Scientist: The target is the divalent cation tolerance protein, with this sequence: MEQICLVTTVVDARSVADVLAASAVAGRLAAAARVSGPVDSTYWWDGRVETAQEWSVQFKTAPDRLAALVDHVRVAHPYDVPEILVATVGSGNPDYHSWVFDQTRH

The starting design is this minibinder: SDDSPEGRRERRERLAELKAEAAEIAALIEAAIRRVGDPDVQLEYLRQLVQFFADNKELRERLRAGTPGAEQRLERLAEEGRALARSI

In silico complex, binder last:
């Protein structure tokens, strides 16, 4: 079974999350993108524990599109140091893995 | 640029305003793009919207650094973004 990649990021405006999702899918950089939120993020900032509202975007893509997708998200991301995390998925529904490959042909 | 504590605070506040305005403009453009029926035309507008974000981010970095003219260029970019939303 061919591996697929999950890519996740967060942004502090719903409209930005929507743009990242729509542009990645329309450009065949990802097969699907899921926007969820708002969520409360908790993290260290400037010596303090901070909380902020964010929206999460999860992308599914093929390995050969991964570098282009990460670059697309990084360039369009409003943060100086954006959270962009990648995980590989080696098992699951093989028909879904095939569908992800089919949607990311360019 | 003004490096006093008051000047730095005003610049930080202005940067926050400009970032929020860009998100508002993006929502207008994205909503207009959703009404486009032709997927190739839709993709082309989405590429322009991504470029708008990239340009806004770069200019905000220049404003943070005190680069002369950065704020005026950000204001022009915002005007262009609003015009894009209306033209779709």
């Amino acid at each position: 079974m061919e591996q697929i990649c999950l890519v996740t990021t967060v942004v502090d405006a719903r409209s930005v999350a929507d743009v990242l999702a729509a542009s990645a899918v329309a450009g065949r950089l990802a097969a699907a993108a899921r926007v969820s939120g708002p969520v409360d993020s908790t993290y260290w900032w400037d010596g303090r524990v901070e909380t902020a509202q964010e929206w999460s975007v999860q992308f599914k893509t093929a390995p050969d599109r991964l570098a282009a997708l990460v670059d697309h998200v990084r360039v369009a991301h409003p943060y100086d140091v954006p959270e962009i995390l990648v995980a590989t998925v080696g098992s699951g529904n093989p028909d879904y893995h095939s569908w992800v490959f089919d949607q990311t042909r360019h | 640029s003004d490096d006093s504590p008051e000047g730095r605070r005003e610049r930080r506040e202005r940067l926050a305003e400009l970032k929020a305005e860009a998100a508002e403009i993006a929502a207008l453009i994205e909503a207009a793009i959703r009404r486009v029926g032709d997927p190739d035309v839709q993709l082309e507008y989405l590429r322009q919207l991504v470029q708008f974000f990239a340009d806004n981010k770069e200019l905000r970095e220049r404003l943070r650094a005190g680069t002369p003219g950065a704020e005026q260029r950000l204001e022009r970019l915002a005007e262009e973004g609003r015009a894009l939303a209306r033209s779709i």

Colleague: All the structures and binding effects we discuss are computed predictions, not measurements.

Scientist: With the starting design as our reference, is binding preserved when the binder goes from A to G at position 23?

Colleague: No, it's predicted to be reduced. A23, in the binder's first helix, makes a backbone hydrogen bond to target S15. The mutant can't be placed reliably on the target, so its contacts are unknown. Glycine offers the same backbone groups, but its flexibility may unsettle the helix that presents them.

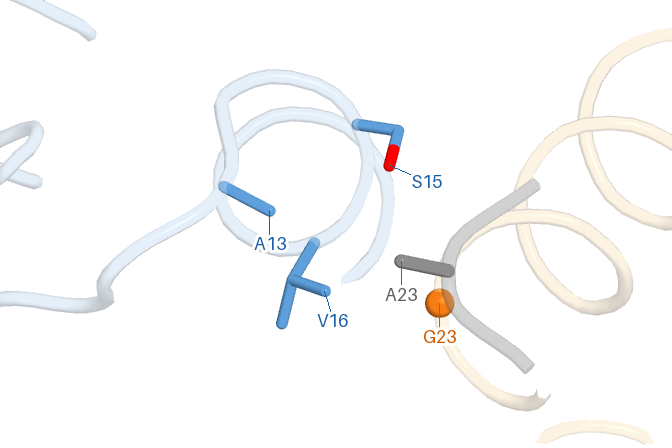
A to G at binder position 23, with the old side chain in gray, the new residue in orange and target A13, S15 and V16 in blue. Throughout, dashed lines are the polar contacts of just the one model drawn; some don't hold up in repeat predictions, and the text doesn't count them.

Scientist: Does F to N at position 53 make a tighter or a looser binder than the reference?

Colleague: Looser, by prediction. F53, in the binder's second helix, rests against target V16 and V19. No dependable arrangement emerges for the mutant, but a small, polar asparagine is probably a poor partner for those nonpolar valines.

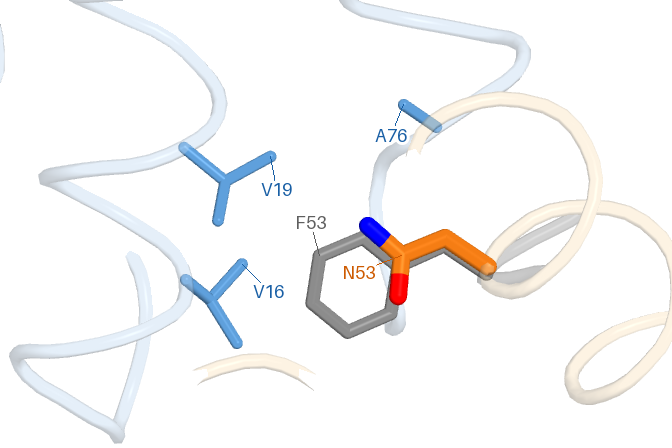
F to N at position 53, overlaid on the reference pose, with target V16, V19 and A76.

Scientist: What's the likely effect of R to N at position 34?

Colleague: No real change is expected, so the reference stays. R34, in the binder's first helix, only grazes target D18. Where asparagine would sit is uncertain, but the result suggests that the arginine's charge adds little here.

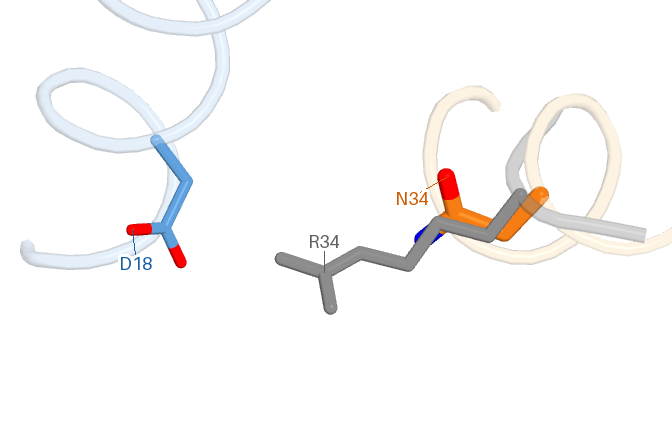
R to N at position 34, with target D18.

Scientist: Does a mutant with A to T at position 27 and R to P at position 60 retain less affinity than the reference?

Colleague: Yes, it's predicted to retain less. Binder A27 lightly touches target S15 from the first helix, and R60 brushes target P78 from the second. The mutant's contacts are unresolved. Proline tends to break helices and branched threonine suits them less well than alanine, so either could be responsible.

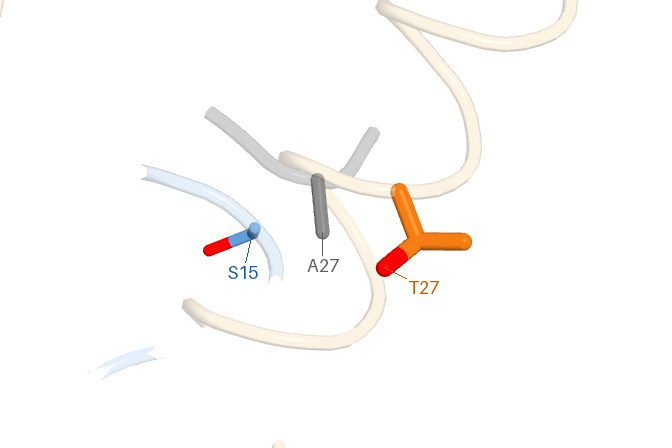
A to T at position 27, with target S15.

Scientist: Would you keep or drop A to E at position 27?

Colleague: Drop it; predicted binding suffers. The alanine just reaches target S15, and the glutamate mutant has no trustworthy placement. Both mutants with a larger, more polar residue here fare worse, which hints at limited room, though only this one isolates the position.

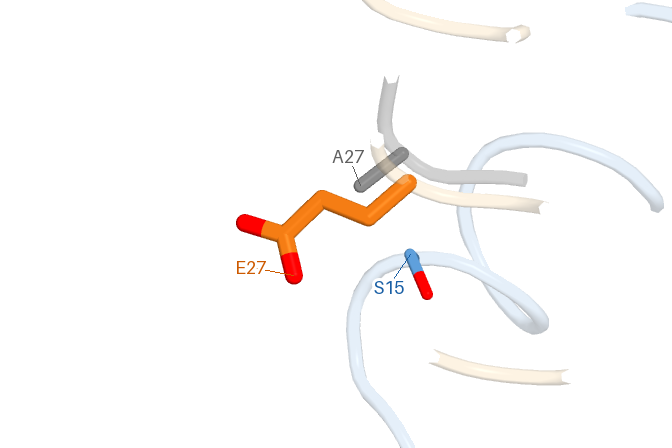
A to E at position 27, with target S15.

Scientist: Is binding preserved with R to K at position 34 plus L to I at position 43?

Colleague: Yes, essentially preserved in the prediction, and neither is carried forward. Binder R34 skims target D18, while L43, in the second helix, lies against target A26. The new contacts are uncertain, but the substitutions conserve a positive charge and a nonpolar side chain, respectively.

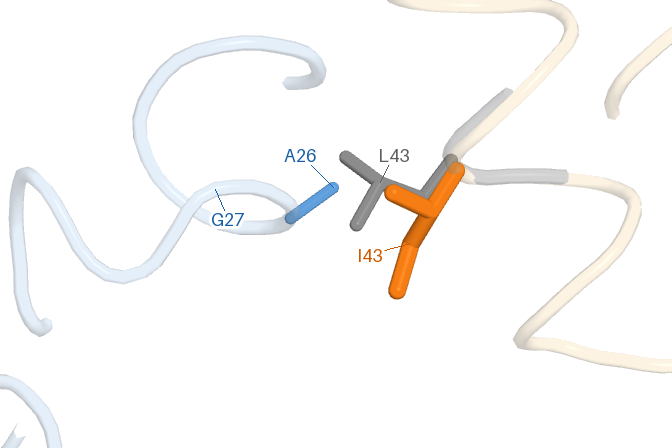
L to I at position 43, with target A26 and G27.

Scientist: Take F to Y at position 53 with R to K at position 64. Tighter or looser than the reference?

Colleague: Looser, as modelled, and without a clear bound arrangement. Tyrosine adds a hydroxyl to the ring that meets target V16 and V19, which could be costly to bury. But binder R64, at the edge of target D80, changes too, so the blame can't be assigned.

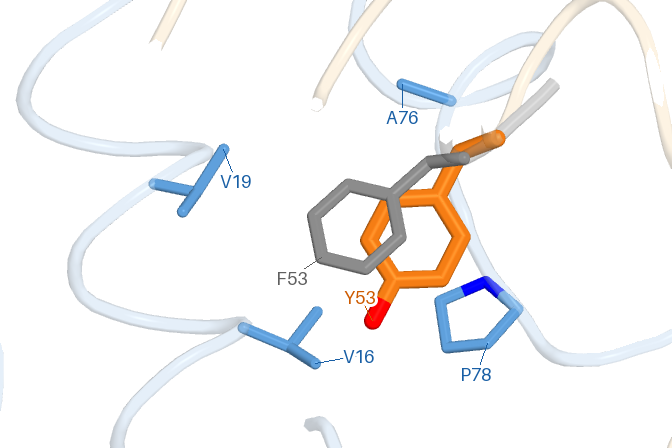
F to Y at position 53, with target V16, V19, A76 and P78.

Scientist: What would you expect from E to L at position 30?

Colleague: A large predicted gain in binding, and this mutant becomes the reference. The glutamate, in the binder's first helix, leans on target V19, whereas leucine packs against both D18 and V19. Leucine probably covers the valine better, and it also removes a negative charge near the target's aspartate.

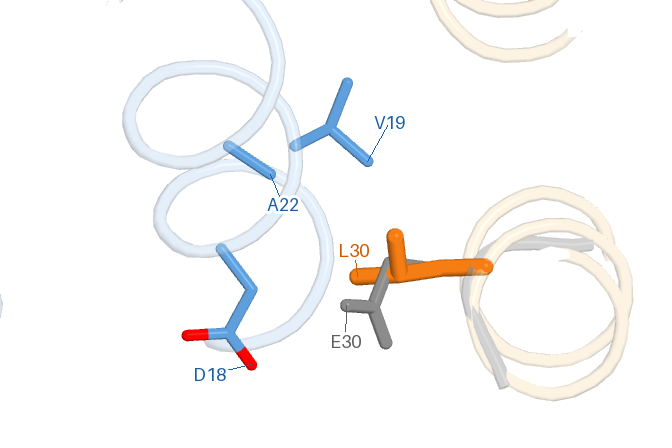
E to L at position 30, with target D18, V19 and A22.

Scientist: Does combining K to I at position 19 with K to V at position 57 leave less affinity than this reference has?

Colleague: Yes, far less is predicted. Binder K19 forms a salt bridge with target D12 and lies against P78. Binder K57 hydrogen-bonds to the backbone of target R74, H77 and Y79. The mutant's placement is unclear, but neither new side chain can make those polar interactions. That plausibly explains the loss, without telling us which lysine matters more.

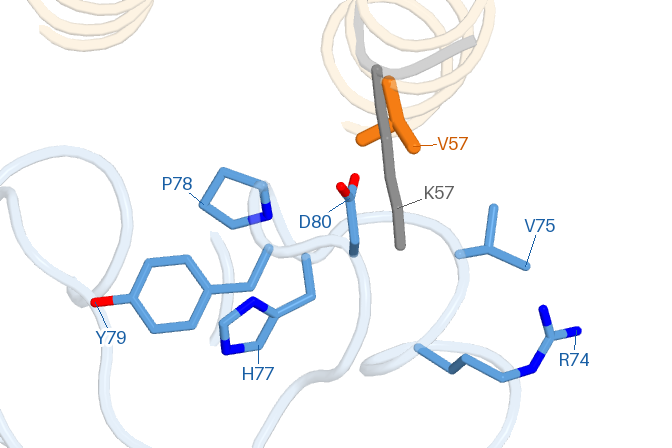
K to V at position 57, overlaid on the reference pose, with target R74, V75, H77, P78, Y79 and D80.

Scientist: And F to L at position 53: keep it or drop it?

Colleague: Keep it; computed binding improves greatly, so the reference now carries L30 and L53. In the preceding reference, phenylalanine contacts target V16, V19 and A76. Leucine holds on to V19, and binder K57 gains packing against target H77. Given the asparagine and tyrosine mutants, I infer that this site prefers a nonpolar side chain, and that one less bulky than a ring lets its neighbors settle better.

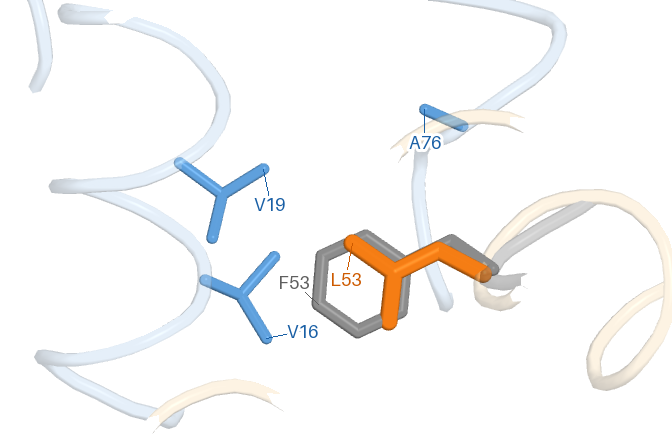
F to L at position 53, with target V16, V19 and A76.

Scientist: Does binding hold up with R to P at position 64?

Colleague: No, it's predicted to fall sharply. In the current reference, R64 in the binder's second helix forms a salt bridge with target D80. Proline makes no lasting contact with the target. Losing the charge pair probably hurts, and proline may distort the helix as well.

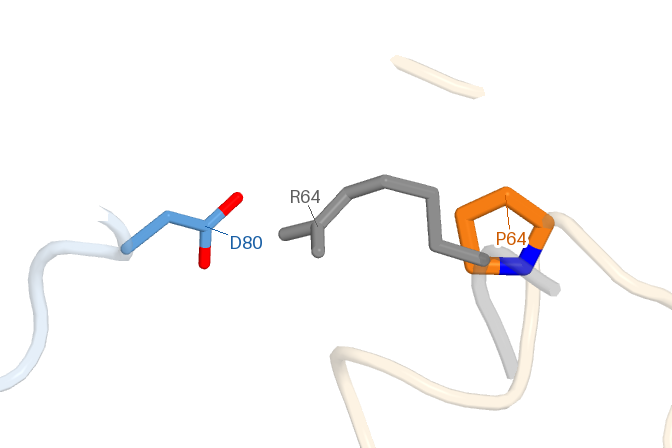
R to P at position 64, with target D80.

Scientist: Is a mutant with L to F at position 18 and E to Q at position 61 tighter or looser than the reference?

Colleague: Tighter, by prediction, and both substitutions join the reference. Binder position 18 has no persistent target contact before or after. Binder E61 puts a negative charge close to target D80, whereas neutral glutamine just brushes it. Relief of that repulsion is a plausible explanation, but neither substitution appears alone, so neither can take the credit.

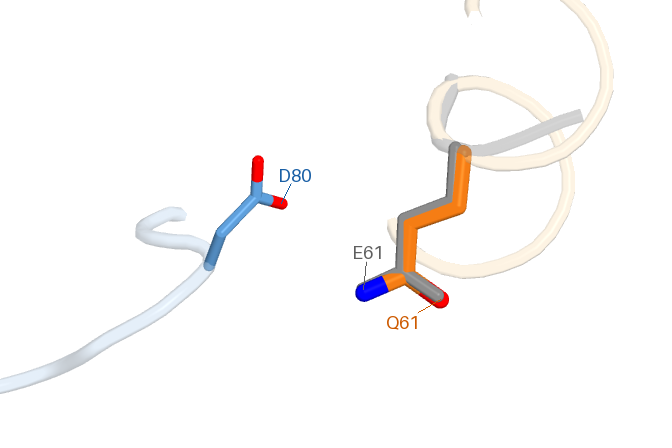
E to Q at position 61, with target D80.

Scientist: What's the likely effect of L to I at position 43 by itself?

Colleague: Likely no real change in computed binding, so the reference keeps leucine. Leucine sits against target A26, while isoleucine only just reaches it. Close packing at this spot seems to matter little, in line with the earlier double mutant.

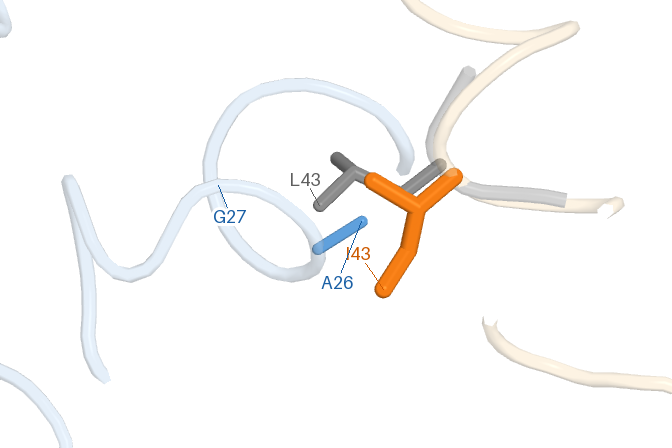
L to I at position 43, with target A26 and G27.

Scientist: Does the mutant with A to I at position 23 retain less affinity than the reference?

Colleague: Yes, its modelled affinity is lower. Alanine's backbone hydrogen bond to target S15 gives way to isoleucine packing against target A13 and V16, and binder K19 loses its contact with target P78. The extra bulk may shift the first helix. Together with the glycine result, that suggests a need for a residue that is both small and helix-friendly.

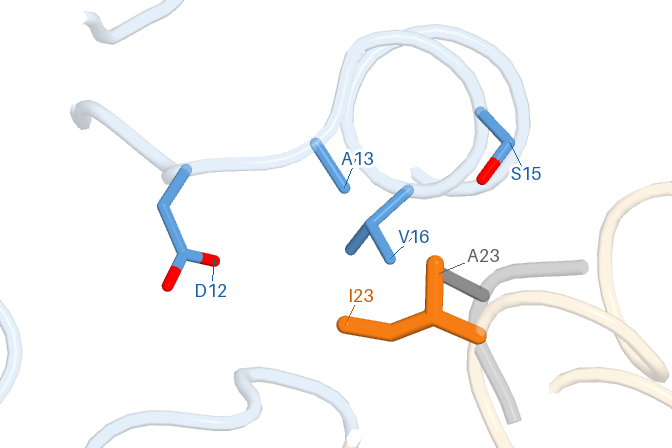
A to I at position 23, with target D12, A13, S15 and V16.

Scientist: Would you keep L to R at position 49 together with R to P at position 60?

Colleague: Drop that pair; predicted binding suffers badly. Binder L49 rests on target V19, and in this reference binder R60 hydrogen-bonds to the backbone of target P78. The mutant finds no convincing position on the target. Arginine would bring charge to a nonpolar patch, while proline would remove the hydrogen bond and could bend the helix. Either or both may be at fault.

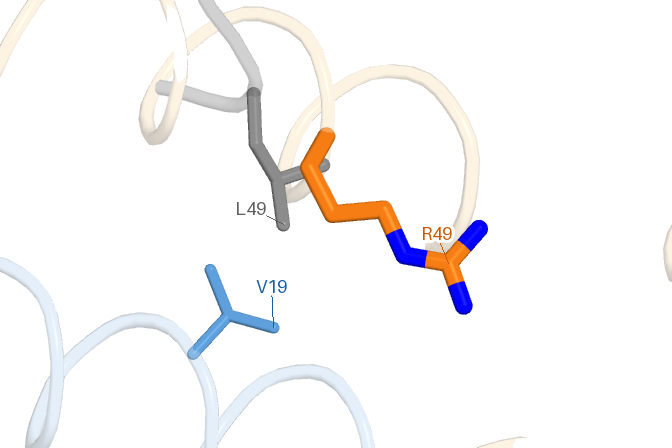
L to R at position 49, with target V19.

Scientist: Is binding preserved with A to P at position 23 and R to K at position 34?

Colleague: No, it's predicted to be greatly reduced. Binder A23 supplies the backbone hydrogen bond to target S15, and binder R34 hardly reaches target D18. The mutant's contacts can't be determined. I suspect proline disrupts the first helix, since lysine at 34 is tolerated in another pairing, but this mutant doesn't separate the two.

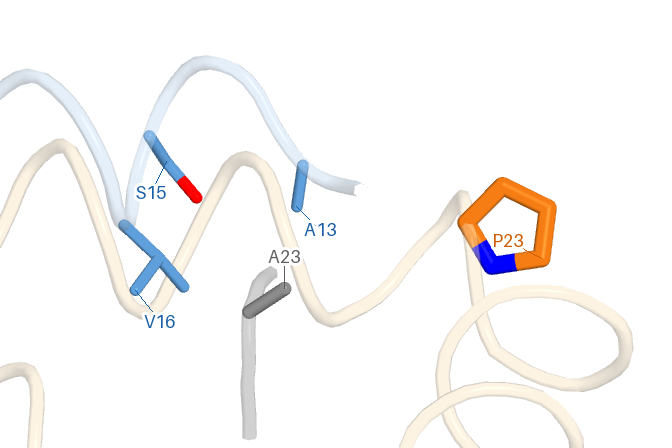
A to P at position 23, overlaid on the reference pose, with target A13, S15 and V16.

Scientist: Which design comes out best overall?

Colleague: The one carrying L to F at position 18, E to L at position 30, F to L at position 53 and E to Q at position 61. It's predicted to bind far better than the starting design, and its interface is modelled with confidence.

Its sequence is: SDDSPEGRRERRERLAEFKAEAAEIAALILAAIRRVGDPDVQLEYLRQLVQFLADNKELRQRLRAGTPGAEQRLERLAEEGRALARSI

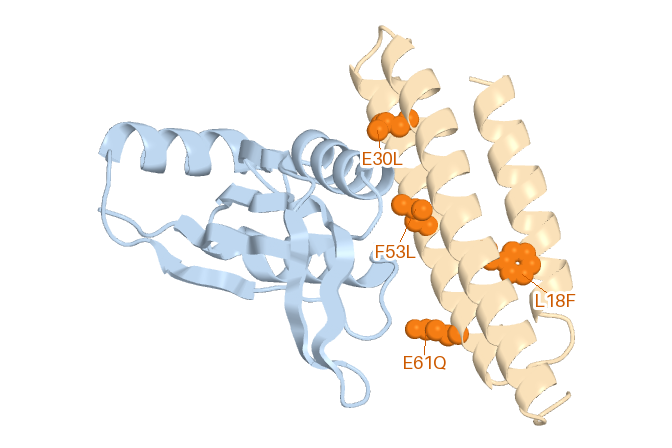
The whole final complex, with the target in pale blue, the binder in pale orange and the side chains that differ from the start as orange spheres.

Scientist: So what does this target want from a binder?

Colleague: The predictions favor a nonpolar center around target V19, covered by binder leucines 30, 49 and 53. The clearest evidence is at 30, where leucine beats glutamate, and at 53, where it beats phenylalanine and, in the final design, also reaches target A76. Alongside, binder L46 meets target A22 and S23, and binder V50 meets target H72, though no mutant probes those positions.

Around that center, they favor long, positively charged side chains. Binder K19 and R64 pair with target D12 and D80, respectively, while binder K57 and R60 hydrogen-bond to the target backbone between R74 and Y79. Near target S15, alanine is preferred at binder positions 23 and 27. Positions 34 and 43 appear more forgiving.

The predictions argue against polar or charged side chains facing target V19, glycine or extra bulk at binder position 23, and proline in either contacting helix. More tentatively, they favor a neutral residue at binder position 61 over a negative charge beside target D80.